User: What surface does this nanobody cover on its target, a GCN5-related N-acetyltransferase from Deinococcus sp. 14RED07?

Target: MTRFMEIDRENRSVEIGGTWLSRPLWGTGINPEAKFLMLRYAFETEAVIRVQIKSDARNLRSQRAIEALGAVREGVLRHQVILPDGFRRDSVYYSILAEEWPEVKRRLVTRISQGNHRPTPAPGP

Starting nanobody: DVQLVESGGGLVQPGGSLRLSCAASESIFKNFALAWYRQGPGEQRELVAVIFKDGETMYADSVKGRFTISRDNAKNMVYLLMSNLRPEDTAVYYCNRFFGDPWGQGTQVTVSS

A model of the two together, with the target as the first chain:
Amino acid sequence: MTRFMEIDRENRSVEIGGTWLSRPLWGTGINPEAKFLMLRYAFETEAVIRVQIKSDARNLRSQRAIEALGAVREGVLRHQVILPDGFRRDSVYYSILAEEWPEVKRRLVTRISQGNHRPTPAPGP
Amino acid sequence: DVQLVESGGGLVQPGGSLRLSCAASESIFKNFALAWYRQGPGEQRELVAVIFKDGETMYADSVKGRFTISRDNAKNMVYLLMSNLRPEDTAVYYCNRFFGDPWGQGTQVTVSS
């Protein structure tokens, strides 16, 4: 769900969840990940002090990806969301703070450069 | 004062195309990323597409490959070109700065089945 798009102006925070998107690559260019674009905009243009990120507690892949950014796990909100099929979803919450963003940014830039690098030879061990 | 004005909505057949337009103030256009959101009947408003100042774009999975967001810096305009429209694309479409408020009236898109 991508509905959380409004900044909490009183607390200078925003929640990011749902599907992250990136534009397709063209030619040899690098297309930044949606997470990078959203986080950079939140911290550097909208000057938020906190970004919170939620994930389905059942989605371990998503949780690992969020943790790899350097986001801090804050806990689980039990039955936080009722999904359209009636399932009562537990949500795991993470946060990134403004003072942490420079290091998170560095990690993202490194990962994007490595992941988007077009290998000339076939990958080898 | 309203700083963003949406237009271009209408009734379209499934499989059809439509281009939405958004006129933005110079200050919003120059300083912020711009986005299209939509709200279907009985649904919460959702992000559809974003275009950043540097031209980078993002799309919701549901519209990826069918919708294209673009900007015209000379005219301070943002566009959403919608192709291969489906009944589930029926919604009021809103333009705003990314993470912004308040919201305008939007422009209605109806895809009749």

Expert: It covers a target helix bearing Leu37, Met38 and Tyr41, neighbouring strand residues Val14 and Ile16, and the N-terminal loop. The target's charged Glu6, Arg9, Arg40 and Glu46 border this hydrophobic patch. All structures and outcomes here are computed, not measured. Numbering is sequential along each chain, not by an antibody scheme.

User: Does the CDR2 mutant p.Met58Phe bind more tightly than the starting design?

Expert: No, it is predicted to bind far less tightly. Met58 rests against target Ala34, Leu37 and Met38, whereas the mutant cannot be placed reliably. A rigid ring may not fit where flexible methionine does. The starting design remains the incumbent, the best so far, on which each new mutant is built.

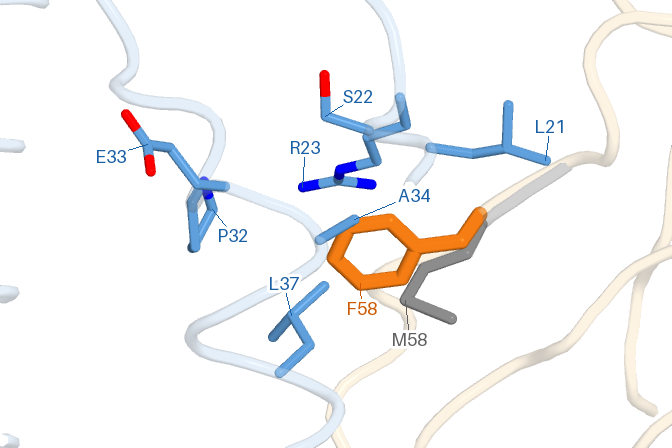
p.Met58Phe is overlaid on the earlier pose near target Ala34 and Leu37, with the old side chain gray, the new orange and target residues blue. Throughout, dashed lines are the polar contacts of just the one model drawn; only those that persist from model to model count as bonds in the text.

User: How does p.Glu56Gln, also in CDR2, compare in affinity?

Expert: It is predicted to outperform the incumbent, and replaces it. Both side chains lie against target Leu37, so contacts do not explain the gain. Losing a charge beside a hydrophobic residue may help.

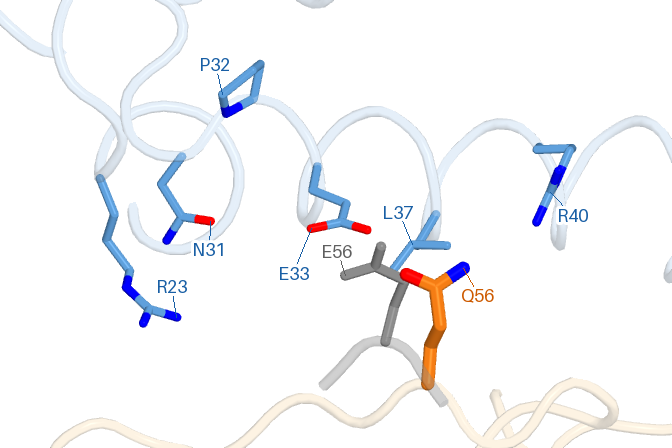
p.Glu56Gln is shown with target Glu33, Leu37 and Arg40.

User: Briefly: p.Asp54Glu in CDR2 and binding?

Expert: No clear predicted effect, so it is not kept. Asp54 only grazes target Arg40, while the longer glutamate forms a salt bridge with it. Lost packing elsewhere, on target Leu37 and Ile16, may offset that.

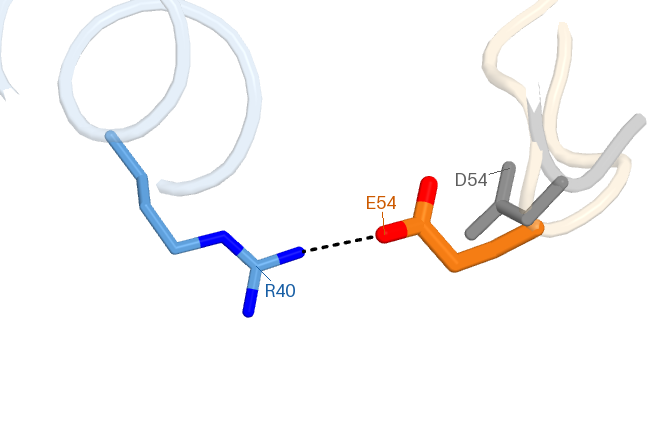
p.Asp54Glu is shown beside target Arg40.

User: Is the mutant combining p.Phe52Tyr and p.Gln56Ala in CDR2 with p.Phe98Ile in CDR3 a poorer binder?

Expert: Yes, far poorer in the prediction, with no dependable pose. In the incumbent, Phe52 contacts target Leu37 and Tyr41, Gln56 contacts Leu37, and Phe98 contacts Met38 and Tyr41. All three replacements alter packing on this helix, so none can be blamed alone.

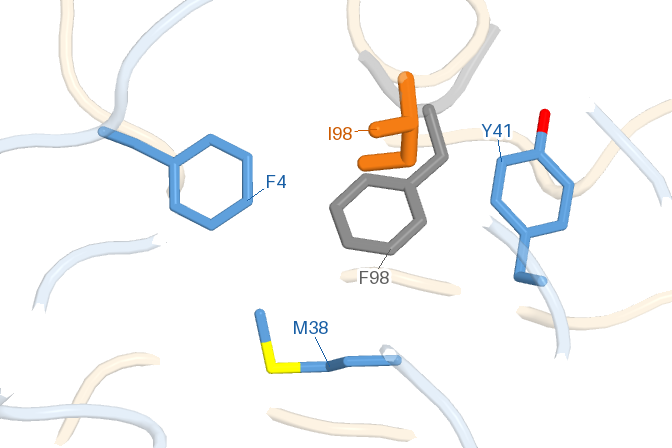
p.Phe98Ile is overlaid on the earlier pose near target Met38 and Tyr41.

User: Does p.Phe32Arg in CDR1 with p.Asp101Gly in CDR3 tighten binding?

Expert: No, modelled binding is about as tight, and the incumbent stays. Phe32's packing on target Thr45 and Glu46 gives way to a salt bridge with Glu46, but binder Arg97 loses its own bridge there. Glycine also gives up Asp101's bridge to target Arg9. Gains and losses may cancel.

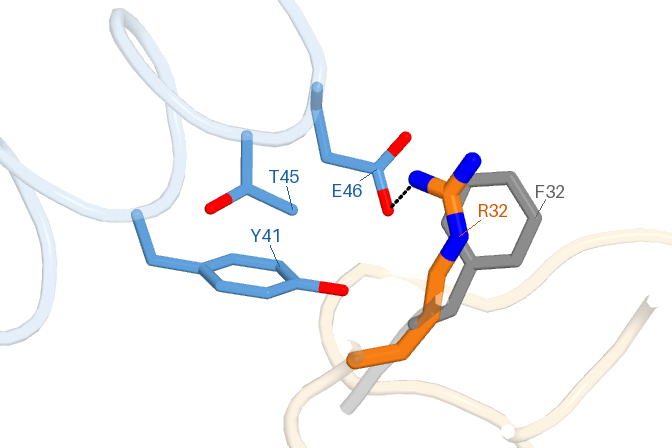
p.Phe32Arg is shown with target Tyr41, Thr45 and Glu46.

User: How does p.Phe32Leu with CDR3's p.Phe99Glu compare?

Expert: Its predicted affinity falls far short, and its placement is uncertain. Phe99 nestles among target Ile7, Val14, Ile16, Tyr41 and Ala42, where burying a carboxylate is probably costly. Losing Phe32's ring against target Thr45 and Glu46 may contribute.

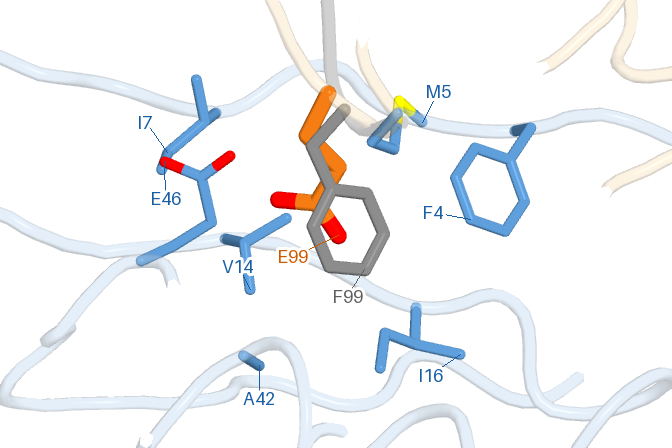
p.Phe99Glu is overlaid on the earlier pose among target Ile7, Val14, Ile16 and Ala42.

User: Briefly: p.Phe32Arg, p.Asp54Glu and p.Phe98Leu together?

Expert: They improve predicted binding, making this the incumbent. Arg32 pairs with target Glu46 and leans on Tyr41, while Glu54 pairs with target Arg40. Leu98 keeps phenylalanine's packing and backbone hydrogen bond to target Tyr41 but leaves Met38. The binder shifts, and its Tyr37 and Thr57 gain hydrogen bonds to the backbones of target Met5 and Trp26, respectively. Arg32 and Glu54 bring no clear gain in earlier mutants, but leucine is not tested alone, so the combination gets the credit.

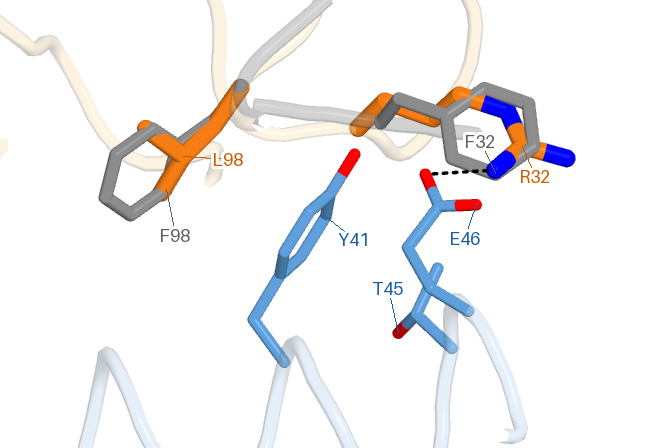
p.Phe98Leu and p.Phe32Arg are shown near target Tyr41, Thr45 and Glu46, with the old binder overlaid on the new pose.

User: Is the p.Leu98Ile mutant a poorer binder?

Expert: Yes, it is computed to be much poorer. Isoleucine touches target Met5 and Tyr41 but lacks leucine's backbone hydrogen bond. The pose moves, breaking the links from binder Tyr37 to target Met5 and from binder Arg45 to target Glu6. Branching next to the backbone may fit badly here.

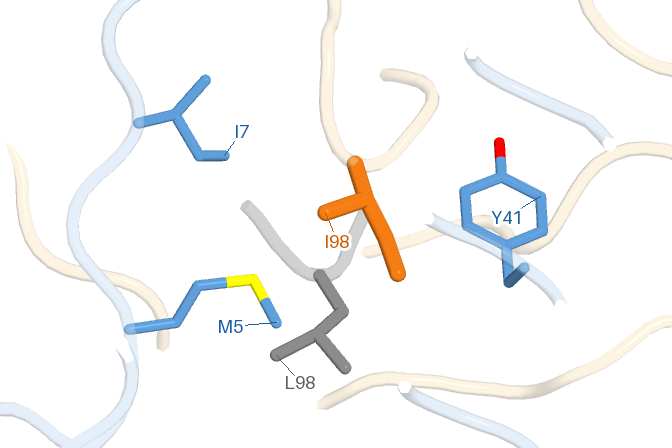
p.Leu98Ile is shown with target Met5, Ile7 and Tyr41.

User: Does the p.Asp101Thr mutant bind more tightly?

Expert: No, it is expected to bind about as tightly, so Asp101 stays. A hydrogen bond to target Arg9 replaces the salt bridge, suggesting that this charge is dispensable.

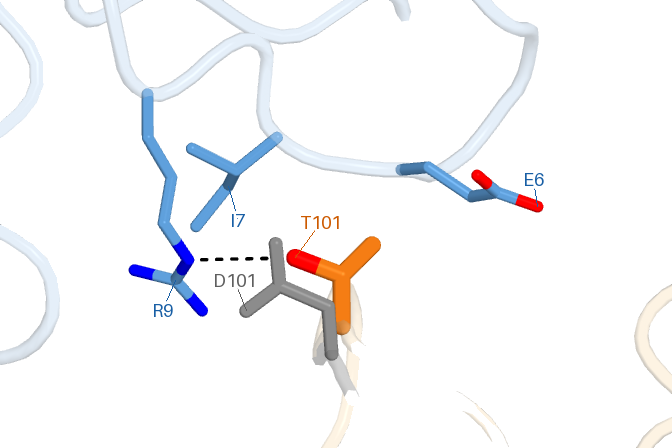
p.Asp101Thr is shown with target Glu6, Ile7 and Arg9.

User: How does p.Leu98Ala compare with the incumbent?

Expert: It falls short in predicted affinity. Alanine keeps both the packing and the hydrogen bond to target Tyr41, but binder Phe99 loses its backbone bond to target Ile7, and binder Gln56 leaves target Leu25. Leucine's bulk may help seat the loop.

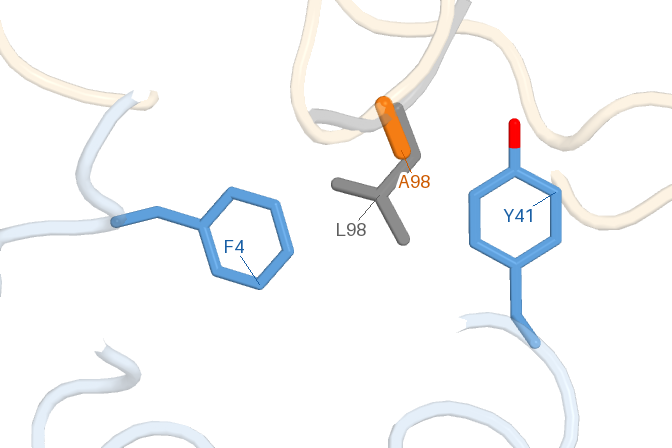
p.Leu98Ala is shown with target Phe4 and Tyr41.

User: Briefly: p.Gln56Pro and p.Thr57Asn in CDR2, plus p.Asp101Glu?

Expert: They greatly impair modelled binding. The pose shifts, and the hydrogen bonds from Gln56 to target Ile30 and from Thr57 to target Trp26 disappear. Glu101 sits near the like-charged target Glu6 instead of pairing with Arg9. Both a proline-constrained loop and charge repulsion could contribute.

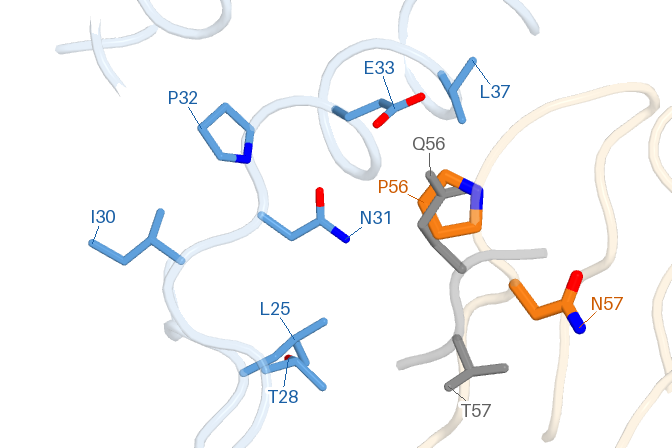
p.Gln56Pro and p.Thr57Asn are shown with target Leu25, Ile30, Glu33 and Leu37.

User: Is the CDR3 mutant with p.Arg97Asp and p.Phe99Arg a poorer binder?

Expert: Yes, far poorer by prediction, and no trustworthy pose emerges. Arg97 pairs with target Glu46, which aspartate would probably repel. Arg99 would bring charge into the hydrophobic pocket that Phe99 fills. Either could be responsible.

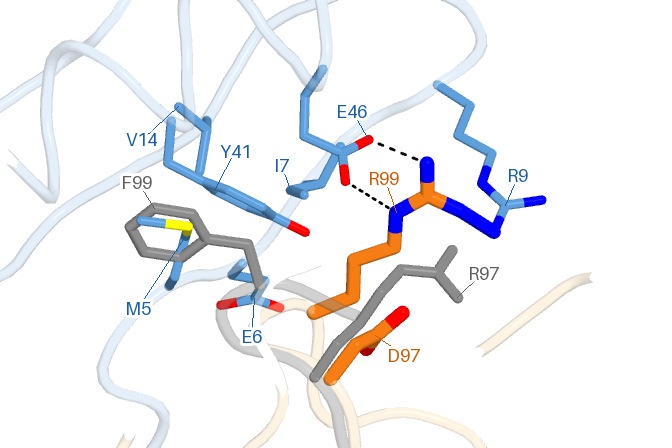
p.Phe99Arg and p.Arg97Asp are shown with target Ile7, Arg9, Tyr41 and Glu46.

User: Do p.Arg32Thr, p.Thr57Pro and p.Asp101Ser together tighten binding?

Expert: No, predicted binding is weaker. Thr32 and Ser101 forfeit the salt bridges to target Glu46 and Arg9. Pro57, which has no backbone NH, loses threonine's backbone bond to target Trp26. Their separate effects are unresolved.

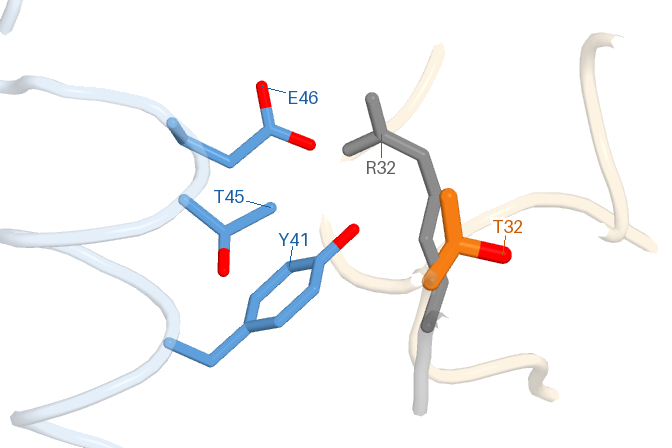
p.Arg32Thr is shown with target Tyr41, Thr45 and Glu46.

User: How does p.Arg32Tyr with p.Thr57Tyr compare?

Expert: It outperforms the incumbent in predicted affinity and takes its place. Tyr32 trades arginine's salt bridge for packing across target Tyr41, Thr45 and Glu46. Tyr57 keeps the backbone bond to target Trp26 and also lies against Trp26 and Gly27. Broader aromatic contact plausibly helps, at either position or both.

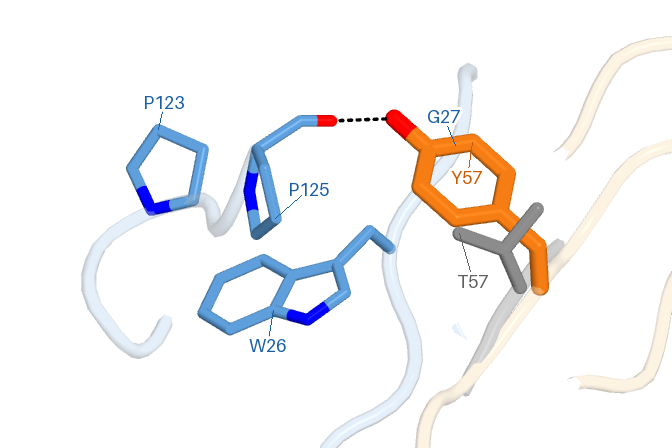
p.Thr57Tyr is shown with target Trp26 and Gly27.

User: Briefly: p.Glu54Lys and p.Gly55Asp in CDR2, plus p.Leu98Phe?

Expert: They impair computed binding. Lys54 loses the bridge to target Arg40, and Asp55 finds no stable partner where glycine brushes target Trp26 and Gly27. Phe98 regains target Met38, but the binder shifts and loses polar links to target Met5, Glu6 and Trp26, which may outweigh that.

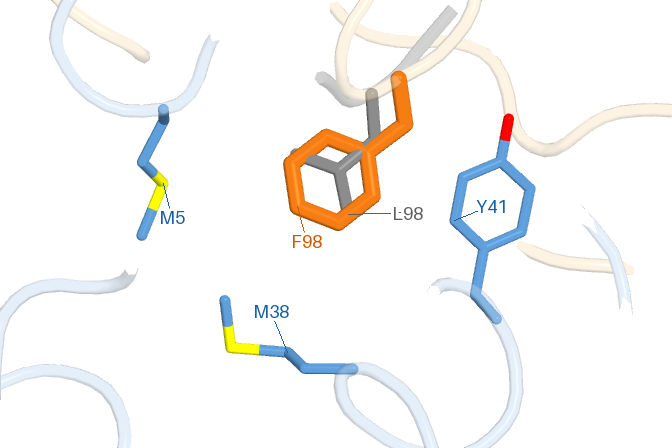
p.Leu98Phe is shown with target Met5, Met38 and Tyr41.

User: Is the mutant with p.Phe52Tyr and p.Gln56Val a poorer binder?

Expert: Yes, it is predicted to be far poorer, with no reliable placement. Phe52 sits against target Leu37 and Met38, and Gln56 against Leu37. Both mutants carrying Tyr52 fare badly, suggesting that its hydroxyl is hard to bury, but both also replace Gln56.

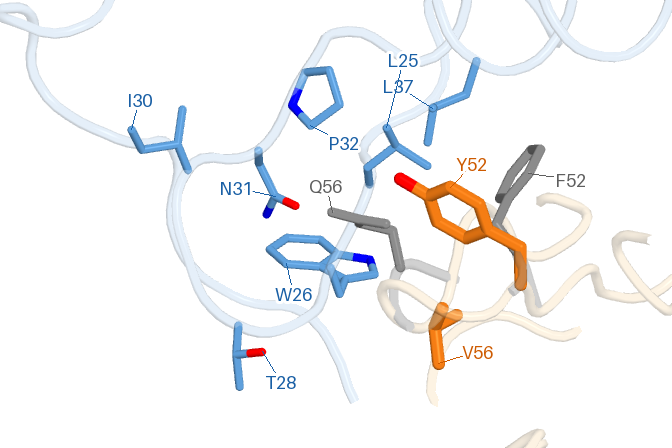
p.Phe52Tyr and p.Gln56Val are overlaid on the earlier pose near target Leu25, Ile30 and Leu37.

User: Which design is best overall?

Expert: The one carrying p.Phe32Tyr, p.Asp54Glu, p.Glu56Gln, p.Thr57Tyr and p.Phe98Leu, which is predicted to bind far better than the start.

Final nanobody: DVQLVESGGGLVQPGGSLRLSCAASESIFKNYALAWYRQGPGEQRELVAVIFKEGQYMYADSVKGRFTISRDNAKNMVYLLMSNLRPEDTAVYYCNRLFGDPWGQGTQVTVSS

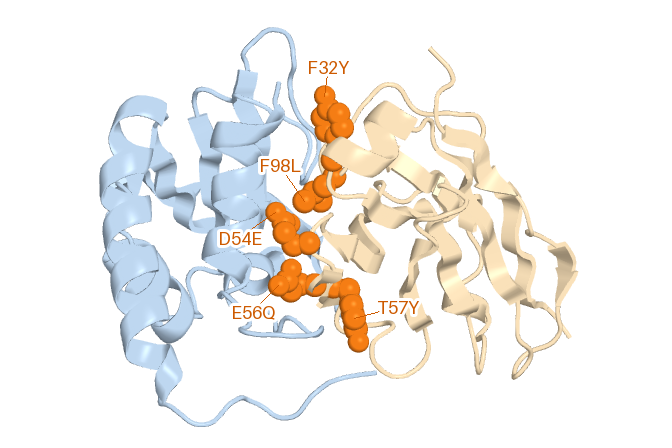
The whole final complex shows the target in pale blue, the binder in pale orange and side chains that differ from the start as orange spheres.

User: What does this target want from a binder?

Expert: The predictions favor a hydrophobic centre: binder Phe99 in the pocket around target Ile7, Val14 and Ile16, Leu98 on target Tyr41, and Phe52 and a flexible Met58 on target Met38.

Around it, they favor neutral Gln56 by target Leu37 and aromatic side chains at binder positions 32 and 57, against target Tyr41 and Trp26. The favored design also pairs Glu54 with target Arg40 and Arg97 with target Glu46, though neither bridge is shown to help on its own. Binder position 101 accepts aspartate or threonine.

They argue directly against phenylalanine at binder position 58 and isoleucine or alanine at 98. Evidence from combined replacements, which is less certain, also argues against charge at 99, reversed charges at 54 or 97, proline at 56 or 57, and tyrosine at 52.